# A nanobody against ribosomal protein uL24

The starting design was a nanobody that rested all three of its CDR loops on the strands and loops of large ribosomal subunit protein uL24 from Planctomycetota.

Target: MHIRKNDIVAVVAGNEAGKTGKIMKILPEKNRVVIKGVKVIYKHVKPSQKNPQGGRIQKETSISAANVLPVCQNRSCKRNGLGVRIKKKVLENGAKLRTCVYCDVEISSDE

Starting nanobody: QVQLQESGGGLVQPGSSLRLSCAASGFFFENYVMHWVRQAPGKGPEWVSSIAGDGRFTNYATSVKGRFSISRDNPSKTLYLQMNSLRPEDSAVYYCAREKAYGPDYGDIEYDYRGQGTQVTVSS

Numbering is sequential along each chain and follows no antibody scheme. CDR1 lay against the target's Ala17 and Leu82, while CDR2 hydrogen-bonded to its Gly18, Thr20, Lys78 and Asn80. CDR3 formed a salt bridge with target Arg79 and reached Val12, Leu69, Arg85 and Tyr102.

All structures and outcomes were computed by prediction, not measured. Each design was made from, and compared with, the best so far, called the reference. Substituted residues always belong to the nanobody.

## Ile56

Isoleucine was tried in place of Arg56, a CDR2 residue hydrogen-bonded to the backbone and side chain of target Thr20. Per the model, binding moved downward. No reliable pose emerged, possibly because isoleucine's side chain cannot donate hydrogen bonds.

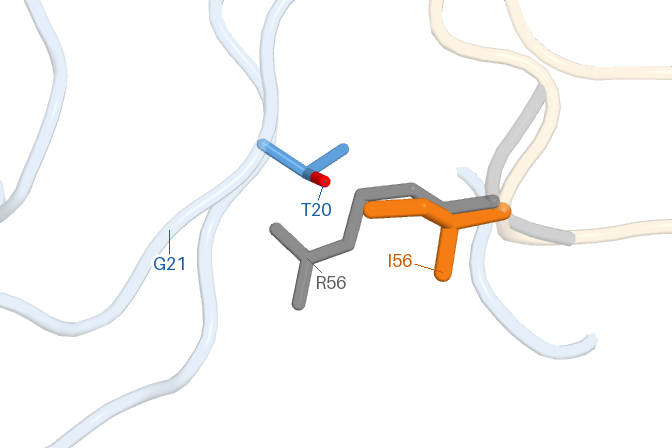
Isoleucine (orange) in place of Arg56 (gray), overlaid on the reference pose beside target Thr20 and Gly21 (blue). In every panel, a dashed line is a polar contact in that particular model; some don't hold up in repeat predictions, and the text doesn't count them.

## Val99 and Glu106

CDR3 received valine in place of Glu99, the partner of target Arg79, and glutamate in place of Tyr106, which lay against target Leu69 and Arg85. The pair was a loss for predicted binding. The pose was uncertain, and removing either the salt bridge or the aromatic packing could have been responsible.

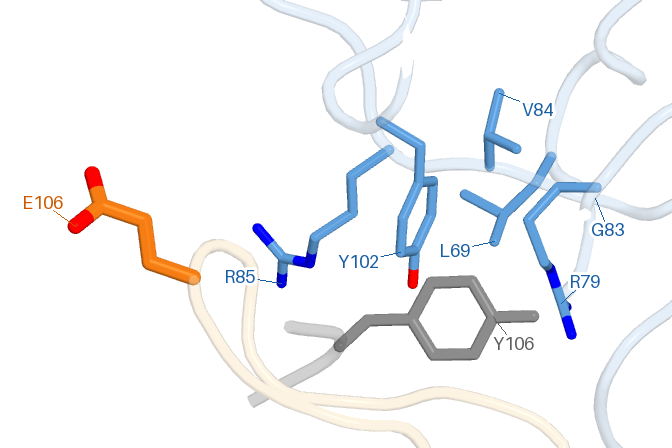
Glutamate in place of Tyr106, overlaid near target Leu69 and Arg85.

## Trp52 and Glu54

CDR2 took tryptophan in place of Ala52, which grazed target Leu82, and glutamate in place of Asp54, which hydrogen-bonded to target Gly18 and Thr20. With both applied, predicted binding went down. The nanobody could not be placed confidently; either larger side chain may have crowded the loop.

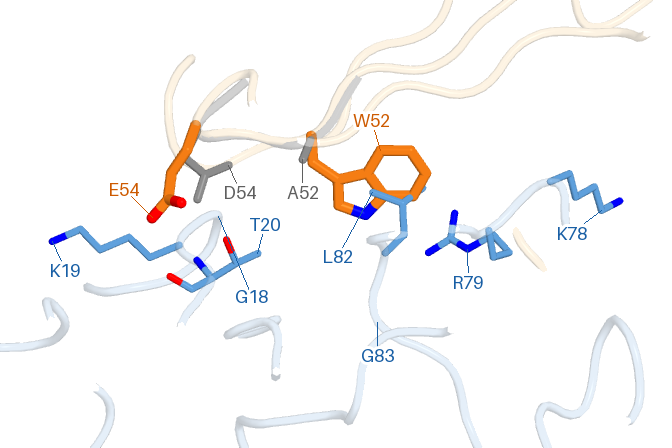
Trp52 and Glu54, overlaid near target Gly18, Thr20 and Leu82.

## Phe54 and Leu57

Phenylalanine in place of the hydrogen-bonding Asp54 accompanied leucine in place of Phe57, which rested on target Thr20 and Gly81. The variant showed poorer predicted binding. Its contacts were unresolved, but losing the carboxylate or the flat ring at 57 was a plausible cost.

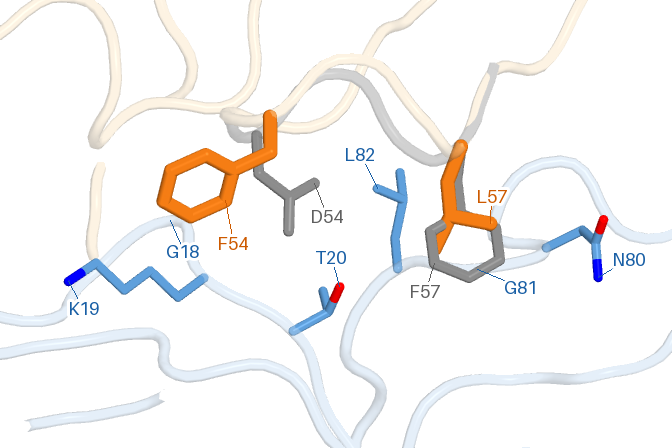
Phe54 and Leu57, overlaid near target Gly18, Thr20 and Gly81.

## Tyr57 and Trp102

This design had tyrosine in place of Phe57, beside target Gly81, and tryptophan in place of CDR3's Tyr102, which touched target Val12. Modelled binding moved downward. No dependable pose resulted, suggesting that aromatic character alone was insufficient at one or both sites.

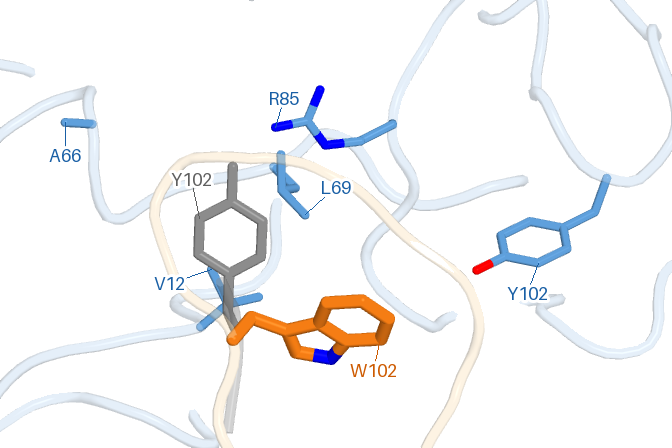
Tryptophan in place of nanobody Tyr102, overlaid near target Val12 and Leu69.

## Met31 and Leu52

Methionine stood in place of CDR1's Asn31, which met target Ala17, and leucine in place of Ala52, near target Leu82. Together they were a loss for computed binding. The arrangement was uncertain, and added hydrophobic bulk may have fitted poorly at either site.

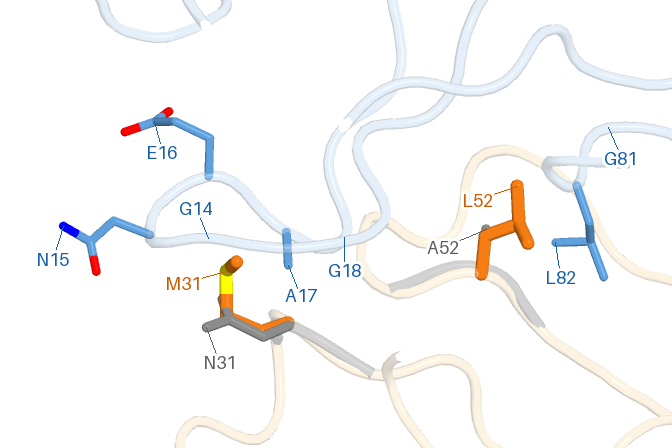
Met31 and Leu52, overlaid near target Ala17 and Leu82.

## Glu56 and Gly102

Glutamate in place of Arg56 and glycine in place of Tyr102 altered the partners of target Thr20 and Val12, respectively. Once they were introduced, expected binding fell. No clear pose formed; either the lost hydrogen-bond donor or the missing ring could have mattered.

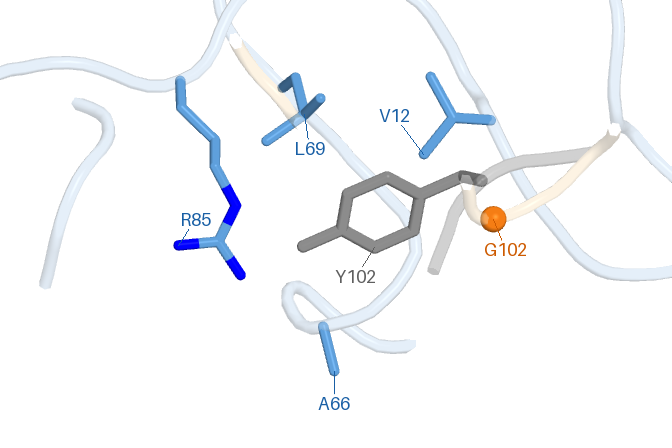
Glycine in place of nanobody Tyr102, overlaid near target Val12 and Leu69.

## Arg99

Arginine in place of Glu99 reversed the charge facing target Arg79. This variant showed weaker predicted binding. It lacked a trustworthy pose, probably because a salt bridge had given way to two positive charges.

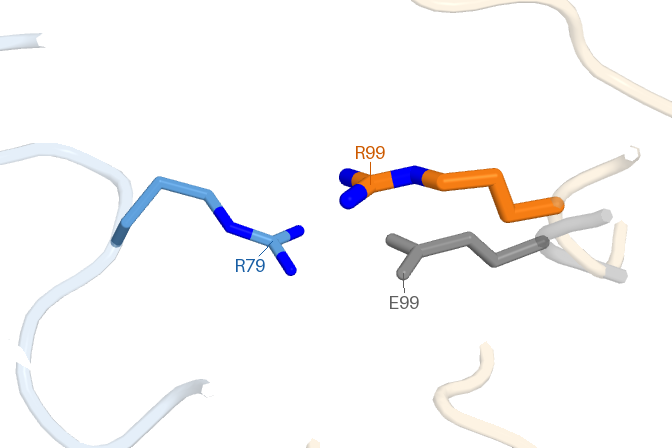
Arginine in place of Glu99, overlaid near target Arg79.

## Phe52 and Met57

Phenylalanine in place of Ala52, at the edge of target Leu82, came with methionine in place of Phe57, which covered target Thr20 and Gly81. By the model's account, binding declined. With the placement in doubt, crowding at 52 and poorer packing at 57 both remained possible.

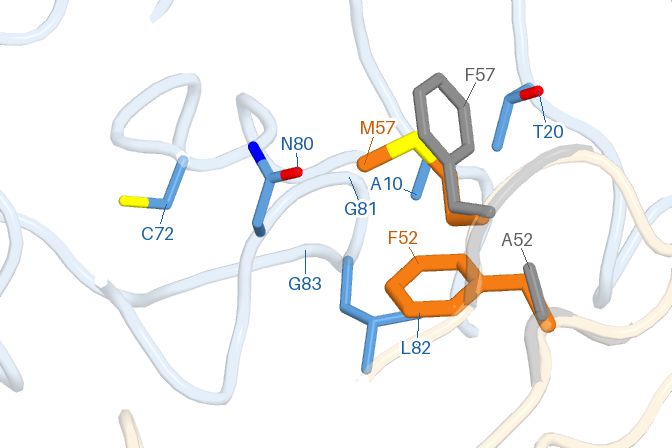
Phe52 and Met57, overlaid near target Thr20, Gly81 and Leu82.

## Thr56

Threonine in place of Arg56 shortened a hydrogen-bonding partner of target Thr20. It was a predicted loss for binding, and the starting design remained the reference. No convincing pose appeared; threonine, although polar, perhaps lacked arginine's reach.

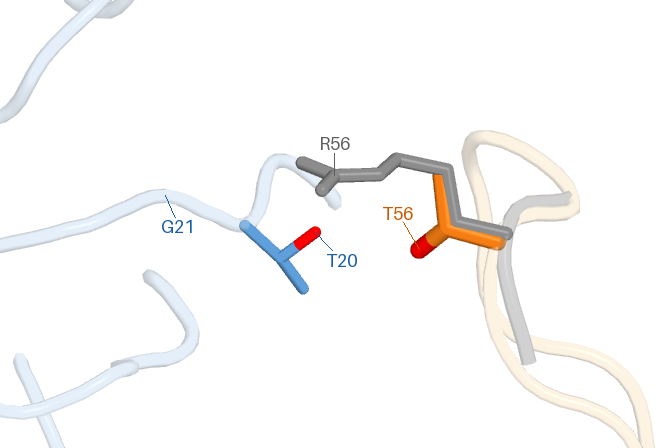
Threonine in place of Arg56, overlaid near target Thr20 and Gly21.

## Pro107 and Tyr109

CDR3 received proline in place of Gly107, whose backbone hydrogen-bonded to target Tyr102, and tyrosine in place of Ile109, which leaned on target Arg79. With these applied, predicted binding went up, and the design became the reference.

Pro107 only brushed target Arg85, but Tyr109 lay against target Arg79 and Tyr102, and nanobody Tyr106 gained a backbone hydrogen bond to Arg85. The broader ring, a loop stiffened by proline, or both may have helped.

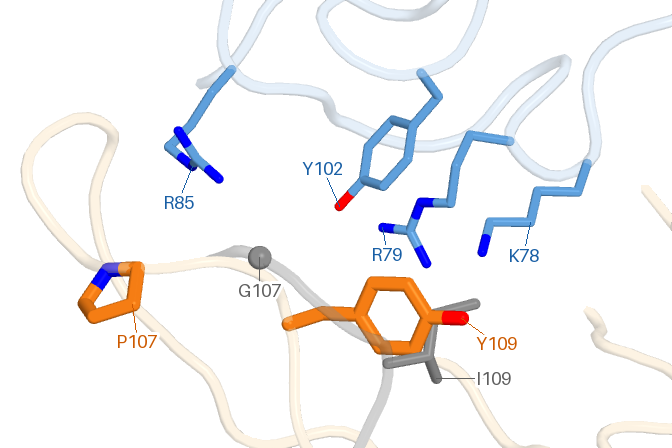
Pro107 and Tyr109 beside target Arg79, Arg85 and Tyr102.

## His30 and Val108

Histidine stood in place of CDR1's Glu30, which skimmed target Ala17 and Gly18, and valine in place of CDR3's Asp108, which contacted target Tyr102. The variant showed poorer modelled binding. Its pose was unsettled; removing two acidic groups may have weakened attraction to this basic target.

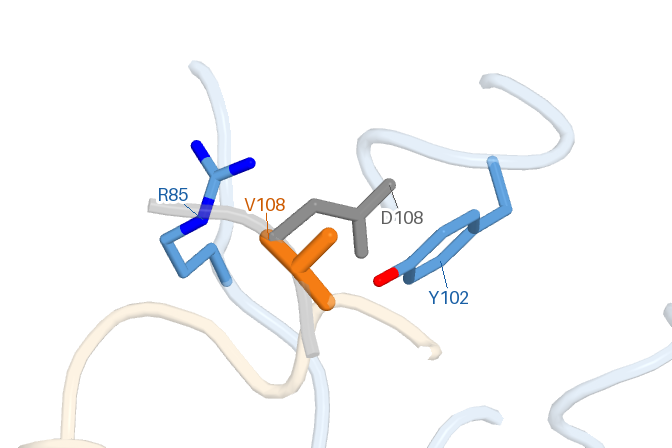
Valine in place of Asp108, overlaid near target Arg85 and Tyr102.

## Ser52 and Arg104

Serine in place of Ala52 and arginine in place of CDR3's Pro104 changed residues in faint contact with target Leu82 and Arg85, respectively. Per the model, binding moved upward, and both were carried forward.

Ser52 still only grazed Leu82, whereas Arg104 hydrogen-bonded to Arg85 through its backbone. Releasing proline's constraint may have positioned that backbone better, though serine's share could not be separated.

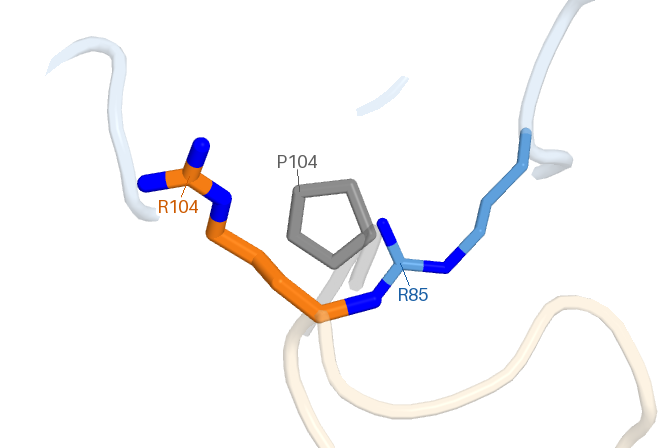
Arginine in place of Pro104 near target Arg85, with the earlier nanobody laid onto the new pose.

## Ile33 and Arg103

Isoleucine in place of CDR1's Val33, which rested on target Leu82, accompanied arginine in place of CDR3's Gly103, whose backbone hydrogen-bonded to target Arg85. The pair was a gain for predicted binding and gave the new reference. Both contacts persisted, leaving the cause unclear, although isoleucine may have fitted leucine more snugly.

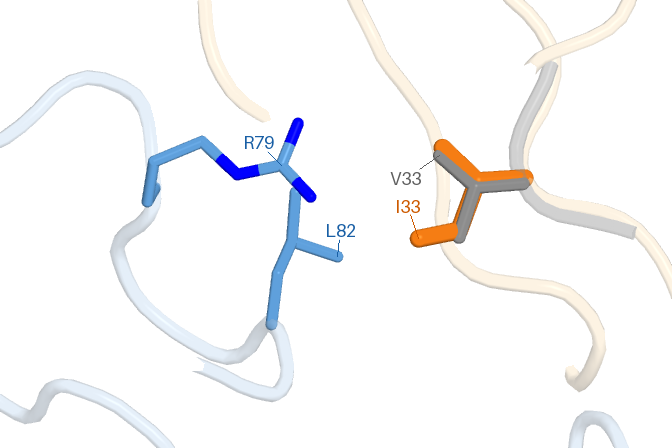
Isoleucine in place of Val33 beside target Arg79 and Leu82.

## Gln103

Glutamine was put in place of Arg103, whose backbone bonded to target Arg85. With this substitution, expected binding rose, and the design became the reference. Gln103 held no steady target contact, so contacts did not explain the gain; less positive charge near Arg85 was one possibility.

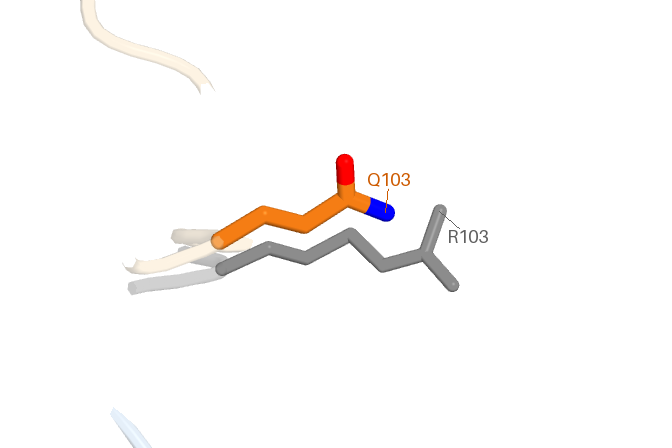
Glutamine in place of Arg103, with no target residue close enough to draw.

## Ile31 and Ile102

Isoleucine went in place of both Asn31, which now hydrogen-bonded to the backbone of target Ala17, and nanobody Tyr102, which covered target Val12 and Leu69. The variant showed far poorer predicted binding.

The nanobody adopted a different pose, with Ile31 against target Ile8, Thr20 and Gly21, and the backbone of Ile102 hydrogen-bonded to target Lys36. One or both original residues had probably helped to set its orientation.

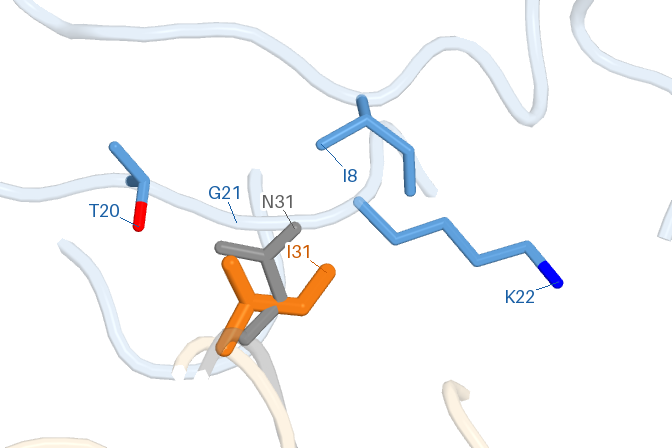
Isoleucine in place of Asn31 near target Ile8, Thr20 and Gly21, with the earlier nanobody laid onto the new pose.

## Asn56 and Asp109

Asparagine in place of Arg56, the partner of target Thr20, came with aspartate in place of Tyr109, which lay on target Arg79. Modelled binding moved downward, and the reference stood.

Asn56 bonded to the side chain of Thr20 but missed its backbone, while Asp109 scarcely reached target Arg79 and Tyr102. Either replacement may have been too short, despite aspartate's complementary charge.

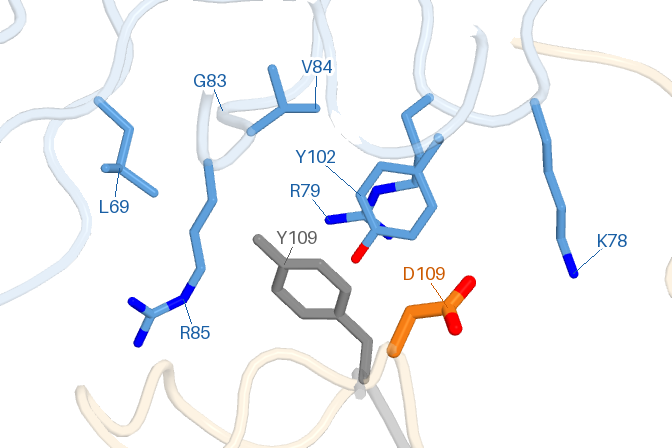
Aspartate in place of Tyr109 near target Arg79 and Tyr102.

## What the target favored

The best design carried Ile33, Ser52, Gln103, Arg104, Pro107 and Tyr109. Its predicted binding was far better than that of the start, with moderate confidence in the interface.

Final nanobody: QVQLQESGGGLVQPGSSLRLSCAASGFFFENYIMHWVRQAPGKGPEWVSSISGDGRFTNYATSVKGRFSISRDNPSKTLYLQMNSLRPEDSAVYYCAREKAYQRDYPDYEYDYRGQGTQVTVSS

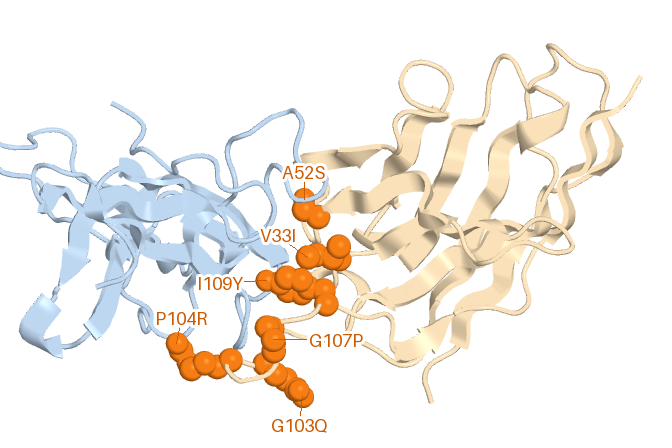
The final complex, with the target pale blue, the nanobody pale orange and the substituted side chains as orange spheres.

The predictions favored polar nanobody residues facing exposed target backbone: Asn31 at Ala17, Asp54 at Gly18 and Thr20, the long Arg56 at Thr20, and Asn59 at Lys78 and Asn80. Target Arg79 was best served by acidic Glu99 together with aromatic Tyr109. Hydrophobic and aromatic nanobody side chains completed the interface: Ile33 on Leu82, framework Trp47 on Lys78, Phe57 on Thr20 and Gly81, and Tyr102 on Val12 and Leu69. Neutral glutamine was preferred to arginine at 103.

The clearest predicted liabilities were shortening Arg56 and reversing the charge at 99. Bulk at 52 and replacement of nanobody Asn31, Asp54, Phe57 or Tyr102 also appeared unfavorable, although those substitutions were tested only in pairs.